# Fitting a nanobody to a CBS domain-containing protein

The target, a CBS domain-containing protein: MHSLKVKDYMTLQAVTFNKDMSLTAALDKVMQSVTLGGPVIDENEKVVGYLSEQDLLDELVKASYHCHDTHTVEECMHDDVLSVSPDMSIIELADMMKIGKPKMYPVVDDKEKLVGMITRRDVLRAIGKSLNECFQHPV

The binder, a nanobody, as it starts: EVQLVESGGGLVQPGGSLTLSCAASGFTFSTAIMAWYRQAPGKKRELVAFILYSGTTNYMDSVKGRFTISRDNAKNSVYLQMNSLRAEDTAVYYCAAVPTMSPYLSWGQGTLVTVSS

The two are predicted to dock like this:
Amino acid sequence: MHSLKVKDYMTLQAVTFNKDMSLTAALDKVMQSVTLGGPVIDENEKVVGYLSEQDLLDELVKASYHCHDTHTVEECMHDDVLSVSPDMSIIELADMMKIGKPKMYPVVDDKEKLVGMITRRDVLRAIGKSLNECFQHPV
Amino acid sequence: EVQLVESGGGLVQPGGSLTLSCAASGFTFSTAIMAWYRQAPGKKRELVAFILYSGTTNYMDSVKGRFTISRDNAKNSVYLQMNSLRAEDTAVYYCAAVPTMSPYLSWGQGTLVTVSS
């Protein structure tokens, strides 16, 4: 009987970035994605940083004032990011997303390879499925 | 500003025990995720355990059953109880926090743990 796991509900189609990517290219990826920020990965798909929607907004507004080439993702990203395991319980993860806490996390395997993203919406979807099952088979 | 001050590192024999402490200040402790990371020589820093204000915890597989993370919310402090220590646990241990709504870590200065006969 088990707990709902991150790997069963995480999104695989979240936006990702590379260090050398320009911020305008990063914006283009965000505009075509279901997430508004996400991890920066290297050639082996390992997470090397994170670029949030707010980071992107702040830097692009600065660039618009000066009308010059934007920075790269590497220059604007945050290097140190809390990620979660695909085997983590959804219920434990829900507590990590309460008010004042991040609303999404990179999911990495034991080799630090990015395998997905888990969002508050994914967690809600998982809990909703569990409640529907509970109401149909109460014990 | 975020401040995290570790203590309790030292030299210990294999099979021994050690308790690390971390005093936290400069952020809202009740909404922060608190964590311990470690960095062995020549290796990348890796997550050991984290703990939420609610008491929810998570551990890397290699330390499950041996290490216990805890927090004292009245003292704004986090602890790592390390039992059954092995040579592979030798590392600098860092207290860390996610104090905001971005998943970004803030770090302490580190405390060295050496497991050696």

The target site combines a helix (Glu92, Asp95, Met96), loops (including His78 to Leu82 and Ile99 to Lys103) and strands (including Tyr50, Ser52 and Tyr105). Of the binder's three recognition loops, CDR2 faces the helix, CDR3 lies across the loops and strands, and CDR1 reaches between these patches. Numbering is sequential along each chain.

All structures and outcomes are computed rather than measured, with changes in binding taken from how a structure prediction model rates each interface. Each trial mutates the template, the best binder so far.

## CDR2 beside the helix

Binder Thr56 rests against target Glu92 and hydrogen-bonds to Asp95. What does Thr56 to Tyr do?

Predicted binding is much weaker, and the model cannot place the binder reliably. A bulky ring probably cannot reproduce threonine's short hydrogen-bonding reach.

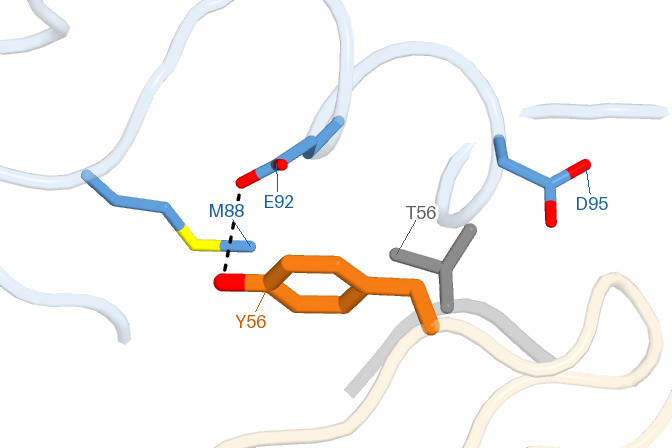
Thr56 to Tyr near target Glu92 and Asp95, with the old side chain gray, the new one orange and target residues blue. Here and below, any dashes link polar atoms that lie close in one sampled model; the description keeps to bonds found in a majority of the models.

Binder Asn58 only grazes target Met88. Does Asn58 to Gln matter?

The mutation is predicted to be harmless, ranking about the same, and the template stays. The longer amide brushes target Met88 and Glu92, apparently too lightly to count.

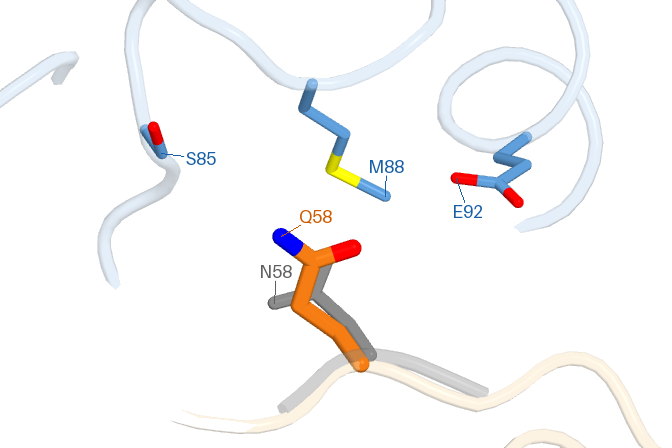
Asn58 to Gln near target Ser85, Met88 and Glu92.

## CDR3 and the nonpolar patch

Binder Phe50 contacts target Met96. Binder Pro103 nestles among target Tyr50, Val81, Pro102 and Tyr105, with a backbone hydrogen bond to Leu82. Binder Tyr104 touches target Tyr50 and His78 and hydrogen-bonds to Ser52 and Asp55. How do Phe50 to Leu, Pro103 to Tyr and Tyr104 to Leu fare together?

The variant ranks far worse, with no trustworthy complex. Crowding the proline's niche and removing the tyrosine's hydroxyl are both plausible causes.

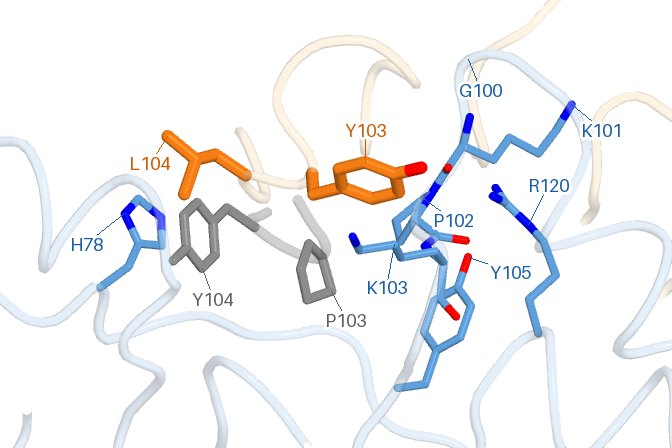
Pro103 to Tyr and Tyr104 to Leu, overlaid on the template's pose near target His78, Pro102 and Tyr105.

What about Pro103 to Gly alone, in that same niche beside target Tyr50 and Leu82?

Predicted binding is sharply reduced, and the binder's position becomes uncertain. Glycine can still make backbone hydrogen bonds, so proline likely contributes through its ring's fit and rigidity.

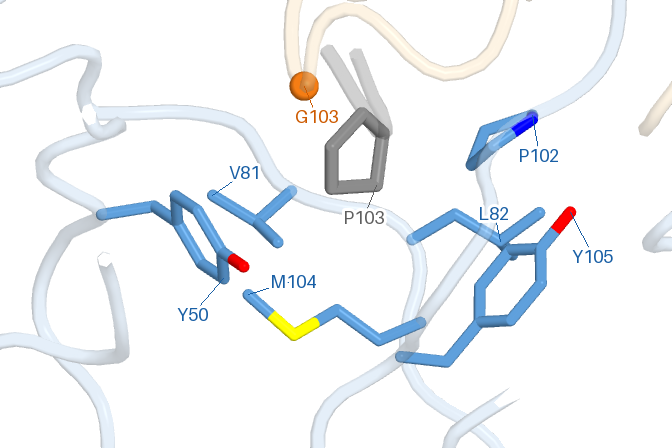
Pro103 to Gly, overlaid on the template's pose near target Tyr50, Leu82 and Tyr105.

Binder Thr57 skims target Glu92, and binder Tyr104 hydrogen-bonds to target Ser52 and Asp55. Binder Leu105 lies along target Asp80, Val81 and Leu82, pairing backbones with Asp80. What follows from Thr57 to Leu, Tyr104 to Leu and Leu105 to Gln?

Together they are predicted to be very harmful. No dependable structure emerges, though lost hydrogen bonds and poorer nonpolar packing could both contribute.

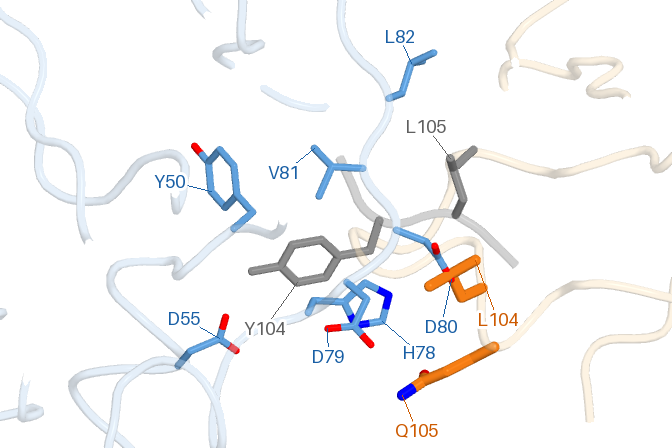
Tyr104 to Leu and Leu105 to Gln, overlaid on the template's pose near target Tyr50, His78 and Asp80.

Binder Ile33 touches target Leu82, Met96, Lys101 and Tyr105, binder Asn58 grazes target Met88, and binder Val98 meets target Leu82 and Pro102. How does the site take Ile33 to Phe, Asn58 to Phe and Val98 to Ile?

This combination ranks much worse, and its docking is unresolved. All three side chains grow, which suggests crowding without showing where.

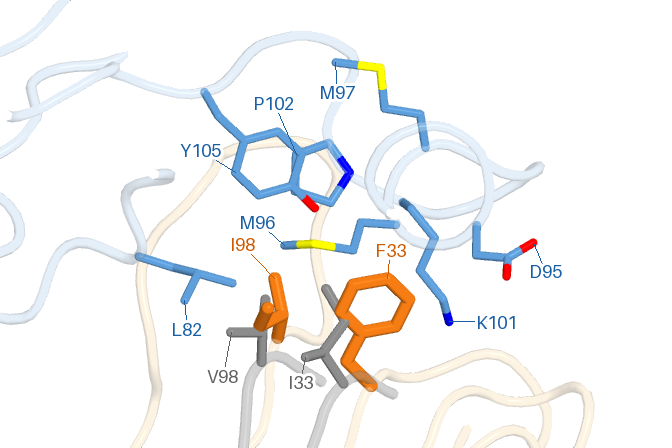
Ile33 to Phe and Val98 to Ile near target Leu82, Met96 and Pro102.

## Between the helix and target Lys101

Binder Tyr53 has no steady contact with the target. What happens with Tyr53 to Asp?

Predicted binding is much stronger, and this variant becomes the template. Asp53 forms a salt bridge with target Lys101, the likely source of the gain. Binder Thr31 also gains a backbone hydrogen bond to that lysine while losing contact with target Gly100.

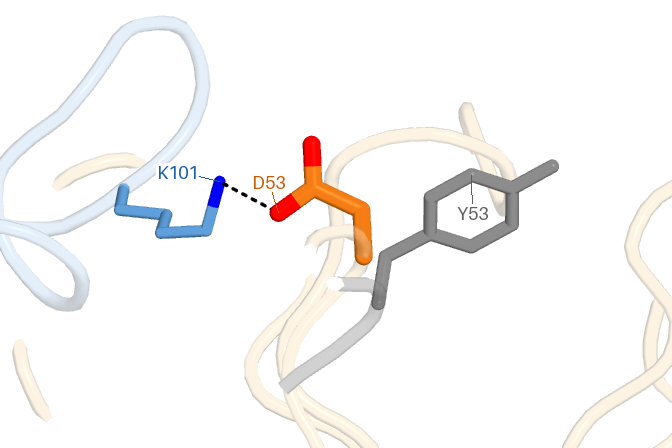
Tyr53 to Asp near target Lys101.

Binder Asp53 now pairs with target Lys101, binder Ser54 hydrogen-bonds to target Asp95, and binder Tyr104 leans on target His78. Where do Asp53 to Trp, Ser54 to Ala and Tyr104 to His lead?

The design ranks far worse and has no convincing placement. Neither the salt bridge nor the serine hydroxyl can survive, which may explain this, although the histidine could share the blame.

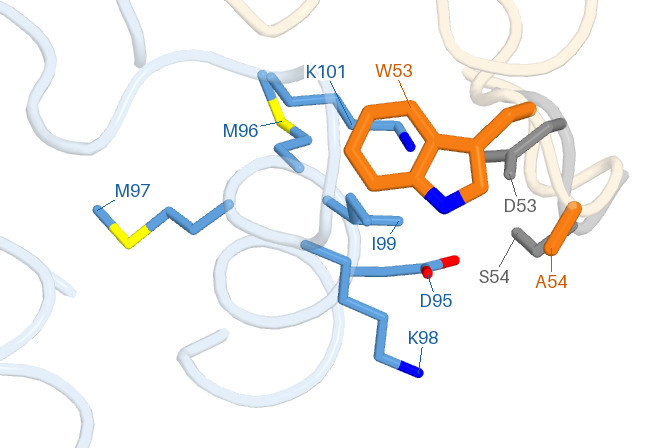
Asp53 to Trp and Ser54 to Ala, overlaid on the template's pose near target Asp95 and Lys101.

Binder Leu52 sits against target Asp95 and Met96, binder Val98 against target Leu82 and Pro102, and binder Leu105 against target Asp80 and Leu82. What comes of Leu52 to Tyr, Val98 to Tyr and Leu105 to Ser?

Predicted binding is greatly reduced, leaving the new contacts unknown. The rings may be too large, and serine may cover target Leu82 poorly.

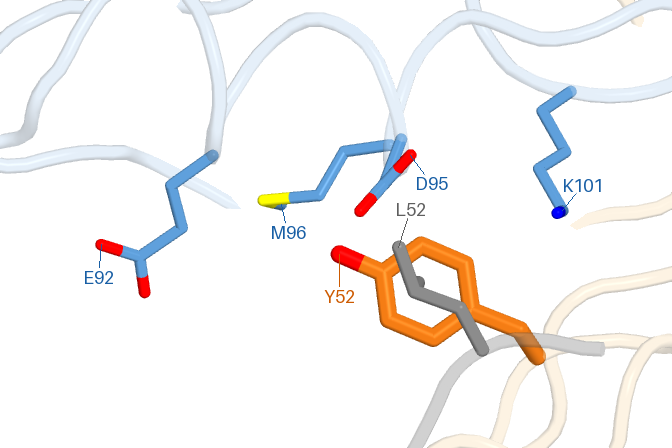
Leu52 to Tyr near target Asp95, Met96 and Lys101.

Binder Phe50 contacts target Met96, while binder Thr100 skims target Gly100, Lys101 and Pro102. How do Phe50 to Leu and Thr100 to Gly compare with the template?

The pair is predicted to be helpful, and both are carried forward. Binder Leu50 only brushes target Leu82, and the glycine keeps threonine's faint contacts, so the contacts do not explain the gain.

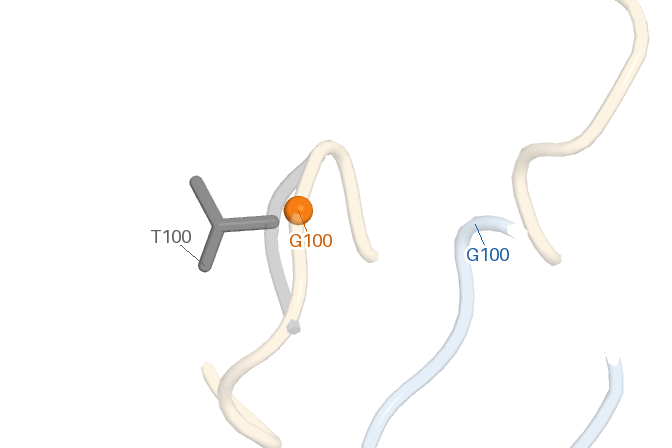
Binder Thr100 to Gly near target Gly100.

## CDR3 along the strands and the Asp80 loop

Binder Leu50 brushes target Leu82, and binder Ser102 grazes target Ser52 and Pro102. Binder Leu105 lies along target Asp80, Val81 and Leu82. What is the effect of Leu50 to Ile, Ser102 to Ile and Leu105 to Trp?

Predicted binding is improved, and all three enter the template. Binder Ile50 has no steady contact, but Ile102 now presses against target Tyr50 and Ser52. Binder Trp105 covers target Asp80 and Leu82, keeping the backbone bond to Asp80. Binder Met101 gains contact with target Lys101 and Lys103, while binder Val98, Pro103 and Tyr104 lose some packing. Added nonpolar surface in CDR3 may be responsible, though no mutation is tested alone.

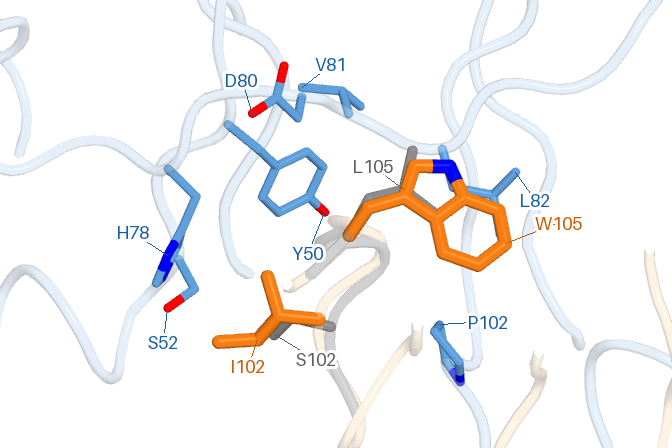
Leu105 to Trp and Ser102 to Ile near target Tyr50, Ser52, Asp80 and Leu82.

Binder Thr56 hydrogen-bonds to target Asp95, binder Tyr104 touches target His78, and binder Trp105 covers target Asp80 and Leu82. How do Thr56 to Arg, Tyr104 to Phe and Trp105 to Leu rank?

They rank worse, even though Arg56 forms a salt bridge with target Asp95. Binder Phe104 still meets target His78, and binder Leu105 keeps the backbone bond but no longer packs against target Asp80. The new charge pair apparently fails to offset what the combination gives up.

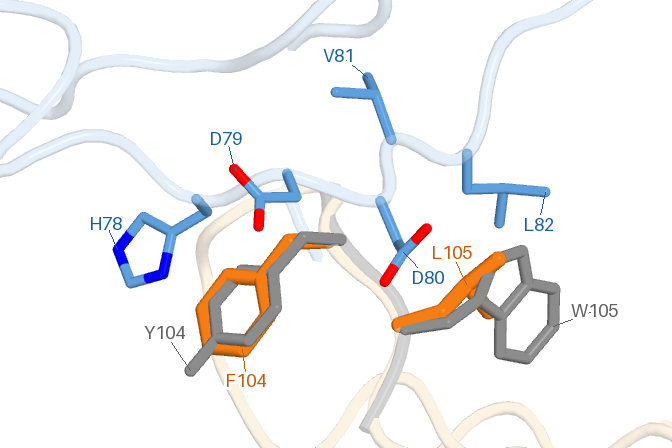
Trp105 to Leu and Tyr104 to Phe near target His78, Asp80 and Leu82.

Binder Asp53, Ile102 and Trp105 engage target Lys101, the Tyr50 strand and the Asp80 loop, respectively. What results from Asp53 to Tyr, Ile102 to Ser and Trp105 to Leu?

Much weaker binding is predicted. Binder Tyr53 and Ser102 make only glancing contacts, although Leu105 still lies along its target loop. Losing the salt bridge probably matters, given the earlier trial of position 53 alone, and lost strand packing may add to it.

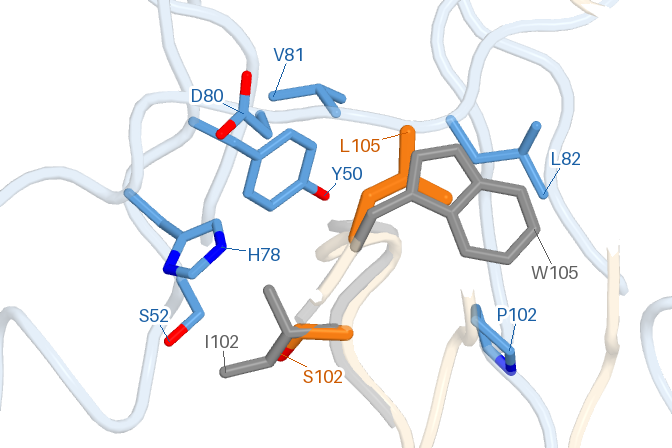
Trp105 to Leu and Ile102 to Ser near target Tyr50, Ser52 and Asp80.

## CDR1 and the middle of CDR3

Binder Ile33 now rests on target Met96 and Lys101. What does Ile33 to Asp do?

It is predicted to be very harmful, and the model settles on no clear arrangement. Despite the nearby lysine, burying a charge beside methionine is probably costly.

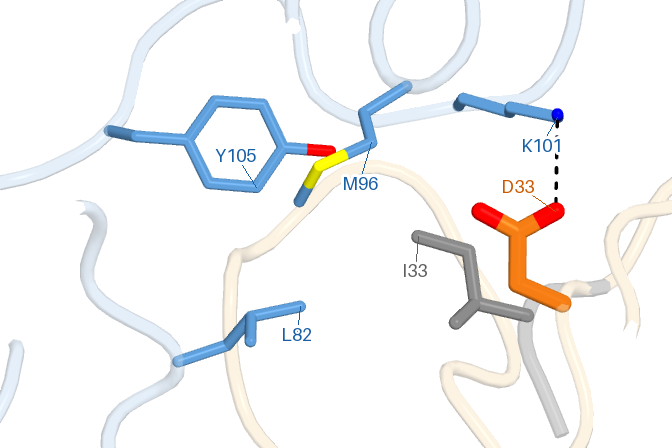
Ile33 to Asp near target Leu82, Met96 and Lys101.

Binder Ile33 has those same partners, binder Gly100 skims the target's Lys101 loop, and binder Pro103 fits among target Tyr50, Pro102 and Tyr105. What about Ile33 to Phe, Gly100 to Glu and Pro103 to Val?

The variant ranks far worse, without a reliable structure. Crowding at position 33 or a reshaped CDR3 could account for it.

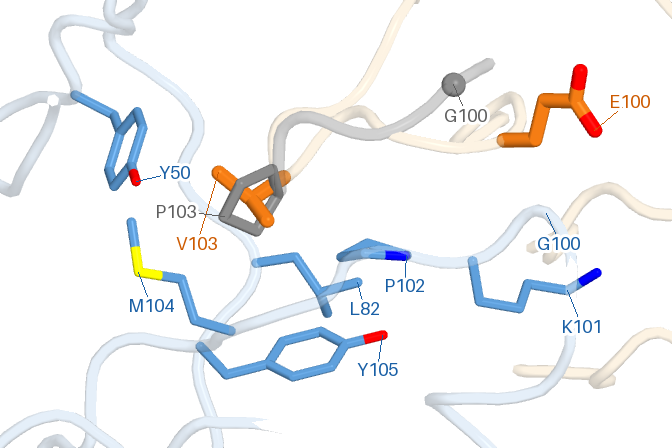
Pro103 to Val and binder Gly100 to Glu near target Tyr50, Lys101 and Pro102.

Binder Thr31 touches target Ile99 and makes a backbone hydrogen bond to Lys101, while binder Ile33 and Pro103 sit as before. How do Thr31 to Ile, Ile33 to Leu and Pro103 to Val fare?

Predicted binding is far weaker, and the geometry is uncertain. Losing proline is a reasonable suspect, since every variant without it ranks far worse, but the other mutations may contribute.

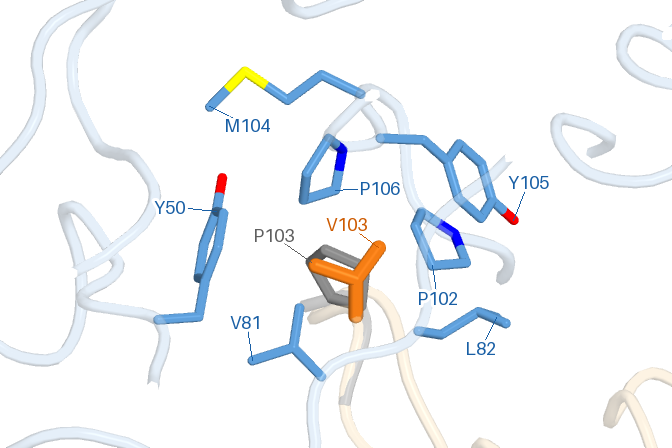
Pro103 to Val near target Tyr50, Leu82, Pro102 and Tyr105.

## The whole interface

The best design ranks far better than the start and carries Phe50 to Ile, Tyr53 to Asp, Thr100 to Gly, Ser102 to Ile and Leu105 to Trp.

Its sequence: EVQLVESGGGLVQPGGSLTLSCAASGFTFSTAIMAWYRQAPGKKRELVAIILDSGTTNYMDSVKGRFTISRDNAKNSVYLQMNSLRAEDTAVYYCAAVPGMIPYWSWGQGTLVTVSS

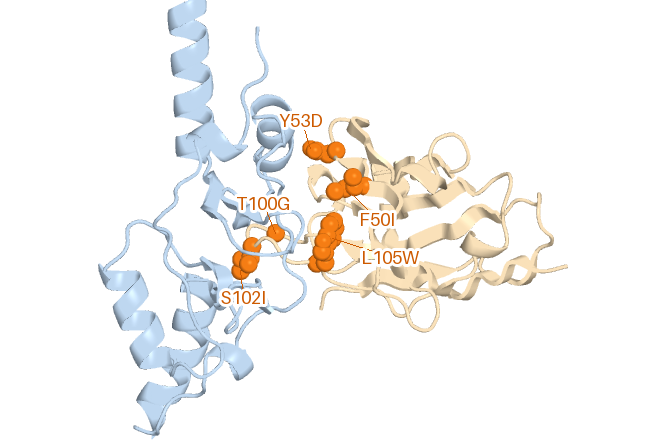
The final complex, with the target pale blue, the binder pale orange and side chains that differ from the start as orange spheres.

The predictions most clearly favor four binder residues: acidic Asp53 opposite target Lys101, rigid Pro103 against target Tyr50 and Tyr105, nonpolar Ile33 beside target Met96, and small, polar Thr56 reaching target Asp95. On evidence from combined mutations, they also favor binder Ile102 on the target strand and Trp105 on the Asp80 loop, accompanied by Ile50 and Gly100. In the final model, binder Leu52 and Ser54 hold the helix, binder Tyr104 meets target His78, and the framework's Lys44 and Trp107 reach target Glu112 and Asp80, respectively.

The predictions disfavor replacing binder Pro103, placing aspartate at 33 or putting tyrosine at 56. Less directly, they argue against aromatic rings at binder positions 33, 52 and 98, and against giving up Tyr104.